User: What chemical problem does this site on the Gp37 protein from Chryseobacterium sp. 7 pose for a 66-residue minibinder?

Target sequence: MNYQAVESEIVHQMQANTDLSAIADITVLPEDIAQYKIPVVNGLVTVVFMSETFDKNQSIGPISQHSTATFTISIQSRRLRGPKGVYVISELIKQSLMGFTPTDCGAVSLGDFAYVNYQNDVWEYSLSVACRSLRTQILPHSVDPPLTDQPVYDQPQ

Starting binder: NEDDDDELFALLLIRFIFQLFYIAAKKAKKKGKSFPGFGFSIEELKKLIPEYDKMIDEFNKKIASR

Here is the predicted structure of the unmutated complex.
């Protein structure tokens, strides 16, 4: 899975919901948070990859494994309730993401939505989301002719 | 003021993310699964969260003294 690309697709899917974008800033988790400008009036929504868990191989031929990738949607807001609060933000996120299919993934499923912390008048909630993917071993489709006991000299290929 | 709120939110966001990683790592350990931790062990996360709480407290005292 391309974790950066999937994070960006999840962000863009939420940003495309104009009701959600009107009340929250939505971004991937920044690596250099000291440079990040965080809005004061609206909520903040971030997306980060957490883990990918691989199922055991179920194929006899080339190795092939299904996986479940988990992403965390973090929500911060000074309001819990009301038209700009965490509860409304979370509902709009769920509406945007449930069934969304990132490139080369199965549809996103919702996981736990949970209170995390309240500090400095900021509510912090998390939503776990997951999607499945398939990784198959890449095998050569062509093989050079078998080597002989004779030396093989450079030839253009 | 906007600059003070921006700095506060940045500190809160970093602390929040470390807390989420810690919660996920503890869940994985309880189930006997590995958690990548993004280069942080459970013990490192356990130390980082209070360090950010201290920085947030120091920031709040600095603002209150202005």
């Amino acid at each position: 899975m391309n974790y950066q690309a999937v994070e960006s697709e999840i962000v863009h899917q939420m940003q495309a919901n104009t009701d959600l974008s009107a009340i929250a800033d939505i971004t991937v988790l920044p690596e250099d948070i000291a440079q990040y400008k965080i809005p004061v009036v609206n909520g903040l929504v971030t997306v980060v990859f957490m883990s990918e868990t691989f199922d055991k191989n179920q194929s006899i031929g080339p190795i092939s494994q299904h996986s479940t990738a988990t992403f965390t949607i973090s929500i911060q807001s000074r309001r819990l309730r009301g038209p700009k609060g965490v509860y409304v933000i979370s509902e709009l996120i769920k509406q945007s993401l449930m069934g969304f299919t990132p490139t080369d993934c199965g549809a996103v499923s919702l996981g736990d939505f949970a209170y995390v912390n309240y500090q400095n008048d900021v509510w912090e909630y998390s939503l776990s989301v997951a999607c499945r993917s398939l990784r198959t071993q890449i095998l050569p489709h062509s093989v050079d002719p078998p080597l002989t006991d004779q030396p093989v000299y450079d030839q253009p290929q | 003021n906007e600059d003070d709120d921006d700095e506060l939110f940045a500190l809160l966001l970093i602390r929040f993310i470390f807390q989420l990683f810690y919660i996920a790592a503890k869940k994985a350990k309880k189930k006997g699964k590995s958690f990548p931790g993004f280069g942080f062990s459970i013990e490192e996360l356990k130390k980082l969260i209070p360090e950010y709480d201290k920085m947030i407290d120091e920031f709040n005292k600095k603002i209150a003294s202005r």

Expert: The site is largely strands and loops, with greasy side chains interspersed among polar and charged ones. A binder has to cover the former without stranding the latter. The starting design lays its first helix across this surface, supported by a loop and a second helix. All structures and binding outcomes here come from computation, not measurement. Each variant is compared with the reference, the best design so far.

User: I'm deciding whether to order the variant with L to I at binder position 12. How does it compare with the reference?

Expert: It binds much worse, by prediction. L12, in the first helix, rests against the target's Q119, N120 and V122, while the variant has no reliable placement. Isoleucine branches closer to the backbone, which may spoil the fit or weaken the helix.

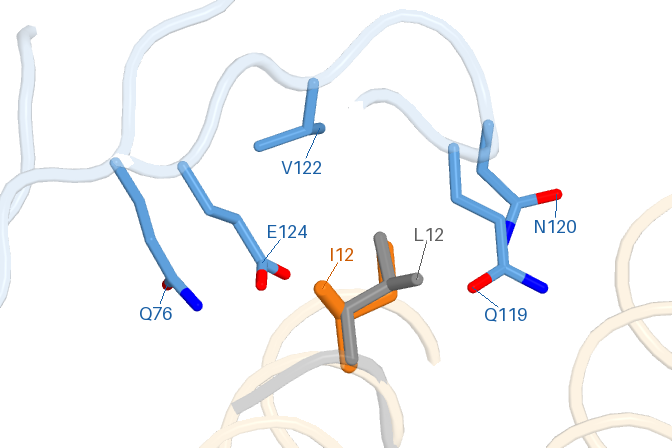
L to I at position 12 near target Q119, N120 and V122, with the old side chain gray, the new one orange and target residues blue. Only one of the repeated predictions is pictured each time, with dashes for its possible hydrogen bonds; some don't hold up in repeat predictions, and the text doesn't count them.

User: How would you classify the effect of D to E at position 6 with R to V at position 15?

Expert: Predicted binding is sharply decreased, with no dependable model of the complex. D6 only grazes the target's K37, I38 and V40, but R15 makes a hydrogen bond to target Q119 that valine's side chain cannot. That loss is a plausible cause, though the changes are not tested separately.

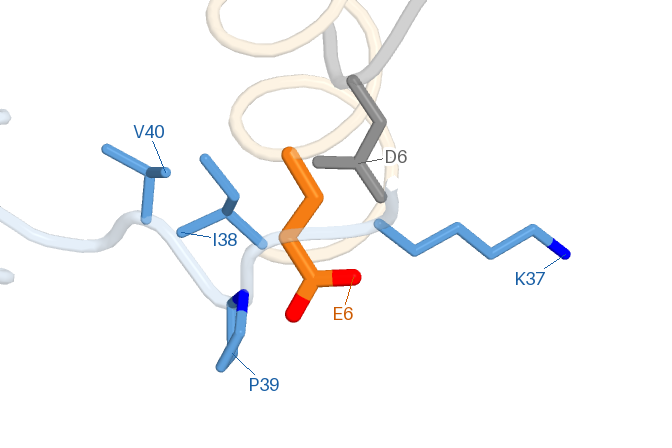
D to E at position 6, beside target K37, I38 and V40.

User: D to Q at position 6 with F to L at position 16: good idea or bad?

Expert: Good idea, as predicted affinity rises. Q6 lies against target K37 and I38 and hydrogen-bonds to the I38 backbone, perhaps helped by being longer and neutral. L16 keeps phenylalanine's contacts with target Q76, V116 and E124 but drops S74, and binder L13 leaves target L44. Either change could be responsible, and both enter the reference.

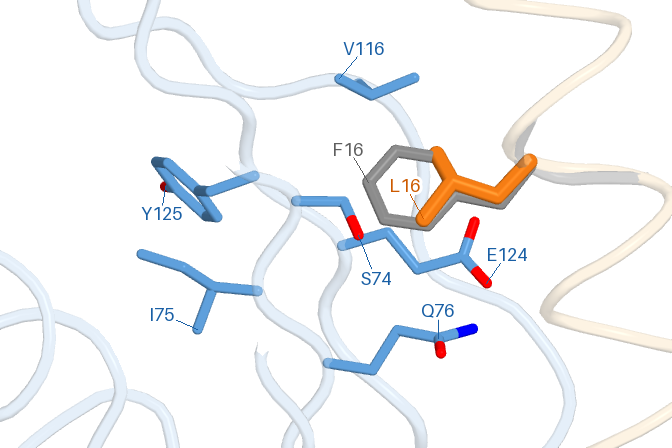
F to L at position 16, among target S74, Q76, V116 and E124.

User: What follows for target engagement from Q to Y at position 6 with F to Y at position 9?

Expert: Probably far weaker engagement, and the model finds no convincing pose. The variant gives up the amide of Q6 and adds a hydroxyl where F9 meets target V40, R78 and V122. Either might disturb the fit.

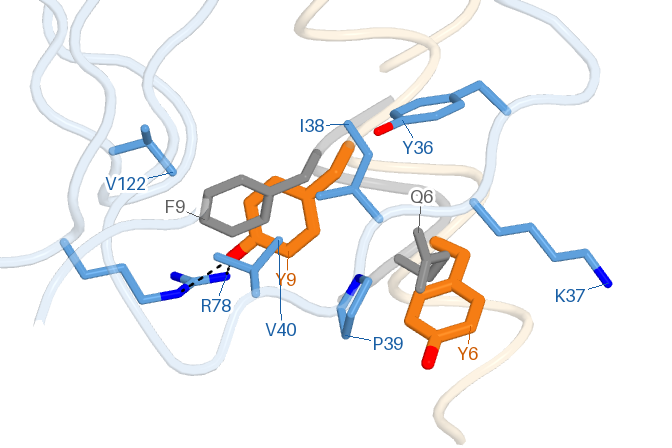
Q to Y at position 6 and F to Y at position 9, near target I38, V40, R78 and V122.

User: What is your verdict on L to V at position 16 with K to R at position 27?

Expert: A major hindrance to predicted binding. The shorter V16 keeps target V116 and E124 but misses Q76. K27's salt bridge with target D112 dwindles to a glancing contact with arginine, so charge alone seems insufficient. Binder F35 also loses target M50.

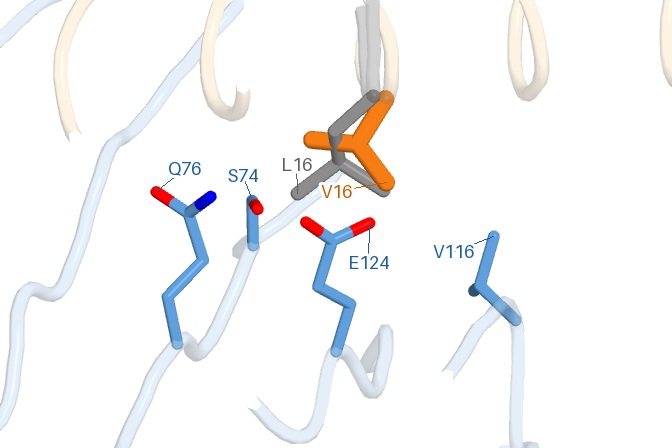
L to V at position 16, near target Q76, V116 and E124.

User: Would Q to L at position 6 with A to R at position 24 bind better or worse?

Expert: Far worse in the prediction, which cannot place the binder with confidence. Leucine cannot supply Q6's hydrogen bond, and arginine brings bulk and charge where A24 just brushes the target's greasy M50. Both are possible liabilities.

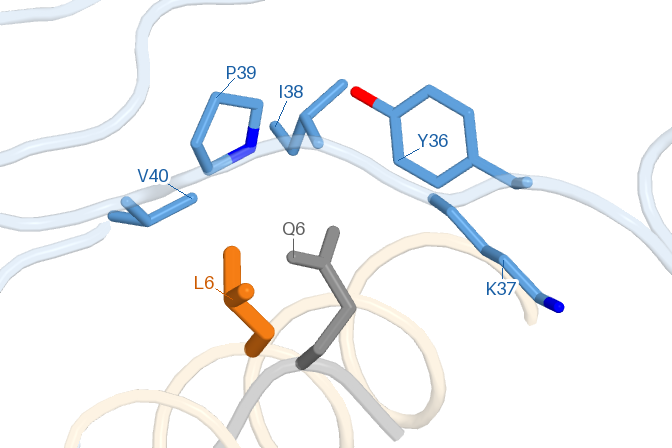
Q to L at position 6, beside target K37 and I38.

User: Is binding increased, decreased or unchanged by L to W at position 8?

Expert: Greatly decreased, as modelled. L8 sits against target N120, and the variant has no trustworthy pose. The large ring may simply not fit beside that loop.

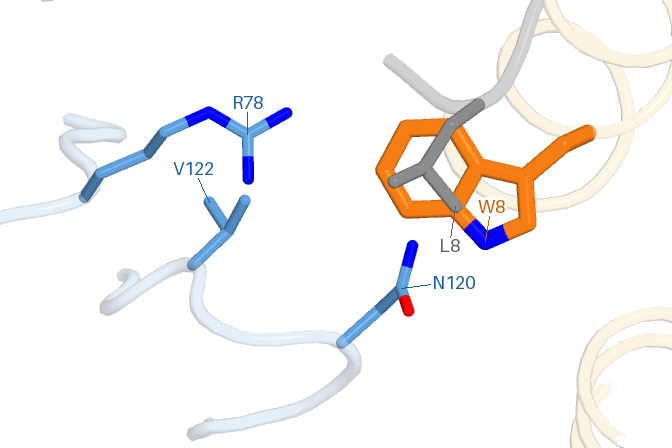
L to W at position 8, near target R78, N120 and V122.

User: Is L to H at position 16 with F to L at position 21 a good idea or a bad one?

Expert: A bad one, with a steep drop in predicted binding. L21 keeps the contact F21 has with target M50, but the more polar H16 loses target Q76, as valine does. Elsewhere the binder gains contacts with target Y36, V48 and the Q76 backbone, while its L13 leaves target I33 and its Q19 leaves target V116. The helix may be sitting less favorably.

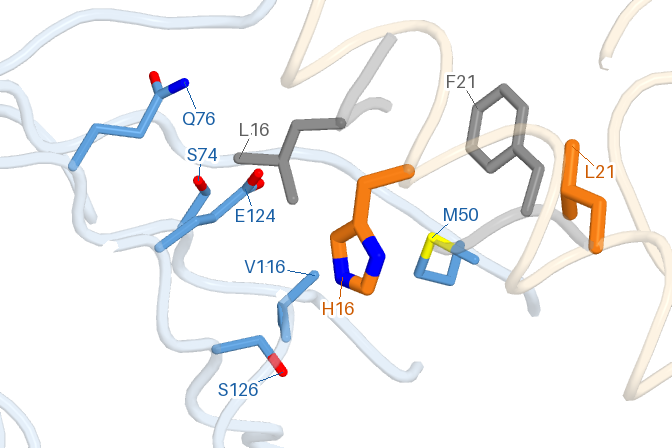
L to H at position 16 and F to L at position 21, near target M50, Q76, V116 and E124.

User: What do you expect for engagement from L to I at position 20?

Expert: Probably no real change. L20 touches target V116 and S126, whereas I20 touches M50, T72 and S126, and binder F38 picks up target F49. This looks like an even trade, and the reference keeps leucine.

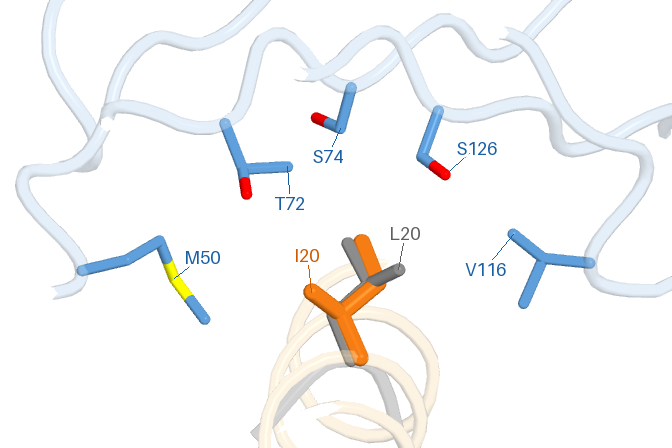
L to I at position 20, among target M50, T72, V116 and S126.

User: Is F to V at position 9 with R to Q at position 15 a help, a hindrance or neither?

Expert: A severe predicted hindrance, leaving the pose uncertain. Valine removes the ring lying against target V40, R78 and V122, and glutamine may be too short to replace R15's hydrogen bond to target Q119. Their separate costs are unknown.

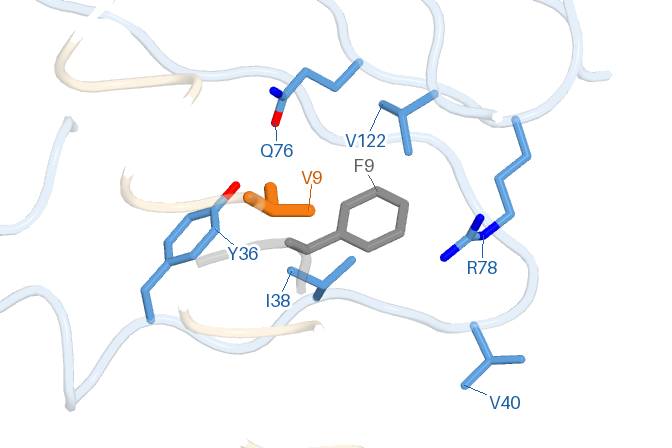
F to V at position 9, near target V40, R78 and V122.

User: If I order the variant with F to W at position 9, should I expect better or worse binding?

Expert: Better; predicted binding improves. W9 keeps target V40 and V122, gives up R78, and adds I38, L44 and Q76. The broader ring appears to cover this mostly hydrophobic patch more fully, outweighing a lost contact between binder P36 and target S51. W9 joins the reference.

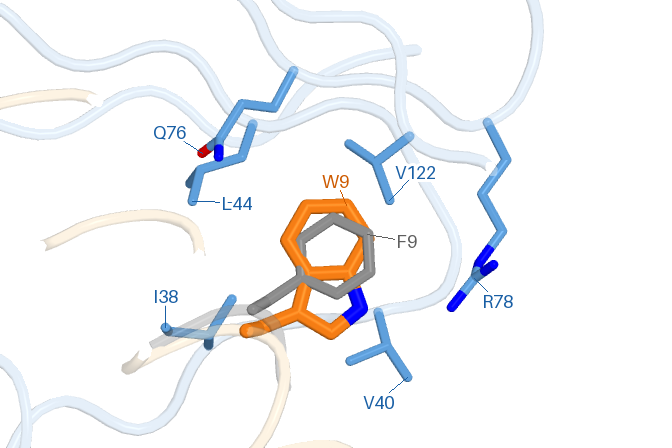
F to W at position 9, among target I38, V40, L44, Q76 and V122.

User: How do you classify D to E at position 5 with I to V at position 63?

Expert: Computed binding is increased. In the reference, D5 touches target V40 but no longer has its starting salt bridge to target R78. The longer E5 makes both contacts. Binder L20 and P36 also regain target S126 and S51, respectively. Position 63, in the second helix, has no lasting target contact either way, so E5 is the likelier cause, though it is not isolated. Both changes carry forward.

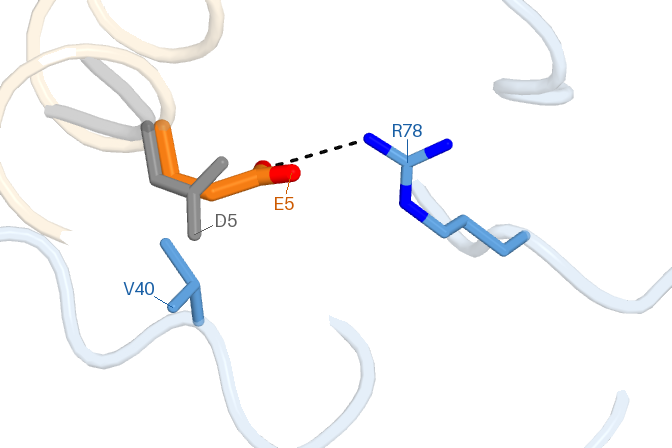
D to E at position 5, beside target V40 and R78.

User: K to R at position 33 with K to Q at position 46: good or bad?

Expert: Neither, really; predicted binding holds steady. Neither lysine contacts the target consistently, nor does Q46 in the second helix. R33, in the loop, reaches target T53, but contacts with target L29, S51 and S126 lapse elsewhere, perhaps cancelling any gain. The reference stays.

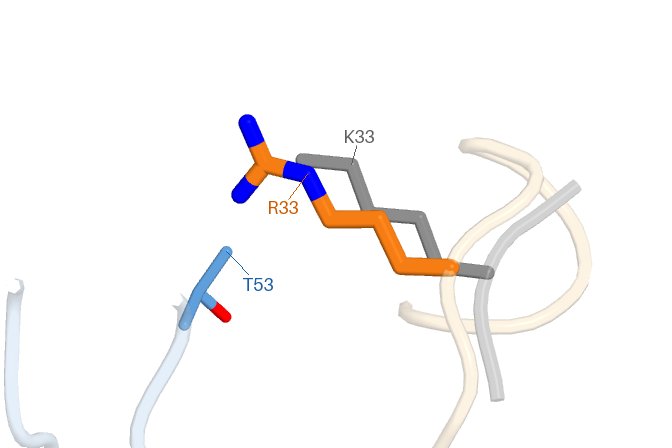
K to R at position 33, beside target T53.

User: What is the consequence of L to R at position 8 with L to I at position 12?

Expert: Probably much weaker engagement, with no credible pose. These leucines cover target N120, Q119 and V122. I12 alone is already very costly in the starting design, so this says little about arginine.

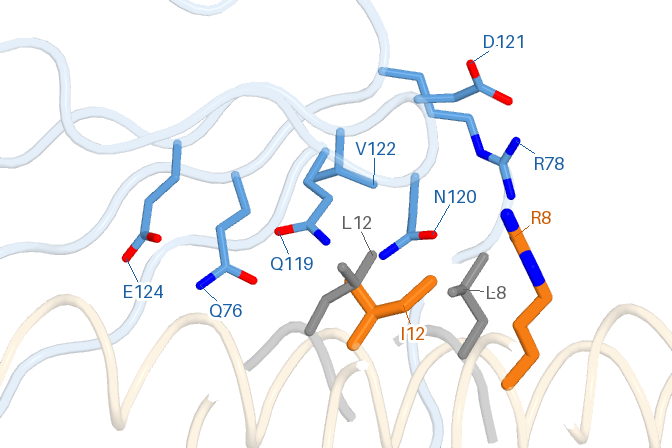
L to R at position 8 and L to I at position 12, near target R78, Q119, N120 and V122.

User: Does F to Y at position 35 help or hinder?

Expert: Neither, according to the prediction. F35 in the loop leans on target M50, while Y35 makes no persistent contact, suggesting that this contact contributes little. The reference keeps phenylalanine.

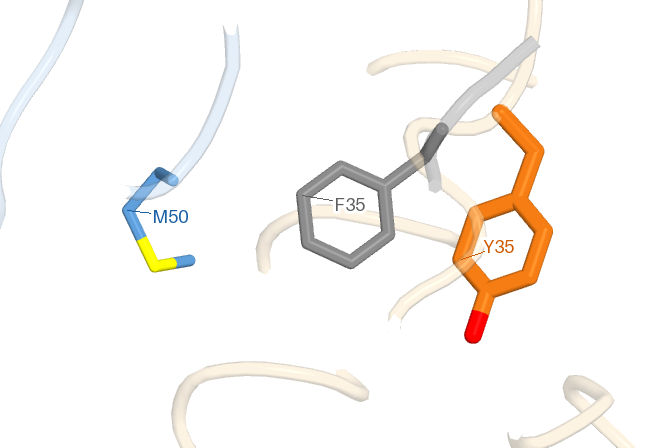
F to Y at position 35, near target M50.

User: How does the variant with Q to E at position 6 and L to R at position 13 compare with the reference?

Expert: It binds far worse, as computed, and the binder's placement is unresolved. Glutamate lacks the donor Q6 offers the target's I38 backbone, and arginine puts a charge where L13 nestles against target L29, I33 and T46. Either could explain the drop.

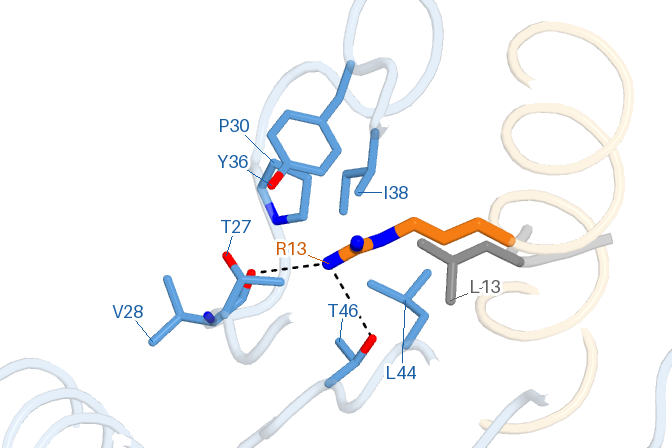
L to R at position 13, near target I38, L44 and T46.

User: Which design is best overall?

Expert: The one with E5, Q6, W9, L16 and V63. It is predicted to bind far better than the start, with a confidently modelled interface.

Final binder: NEDDEQELWALLLIRLIFQLFYIAAKKAKKKGKSFPGFGFSIEELKKLIPEYDKMIDEFNKKVASR

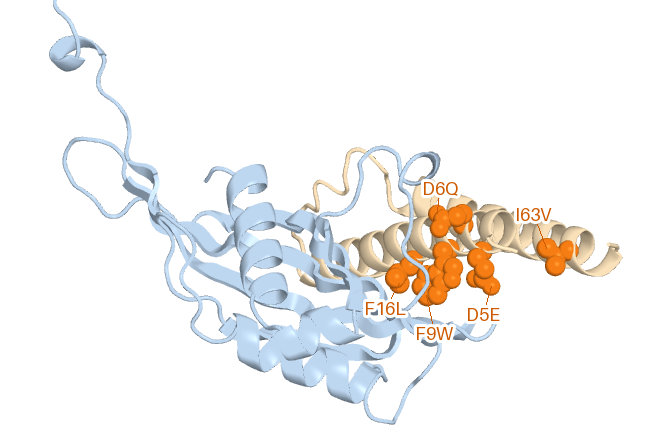
The final complex, with the target pale blue, the binder pale orange and side chains that differ from the start as orange spheres.

User: What does this target want from a binder?

Expert: The predictions favor a helix with a closely fitted hydrophobic face. The clearest preferences, from single changes, are binder W9 over the target's I38, V40, L44 and V122, and leucines at 8 and 12 along target Q119, N120 and V122. Paired changes also point to leucine at 13, against target L29 and I33, and at 16, reaching target Q76.

Around that face, they favor polar side chains with the reach to meet a partner: binder E5 for target R78, Q6 for the I38 backbone, R15 for Q119 and K27 for D112. That evidence also comes from paired changes.

They argue against tryptophan at 8 and isoleucine at 12 and, less certainly, against valine or tyrosine at 9, charge at 13, and valine or histidine at 16. Binder positions 20, 33, 35 and 46 tolerate the changes tried, with no predicted gain.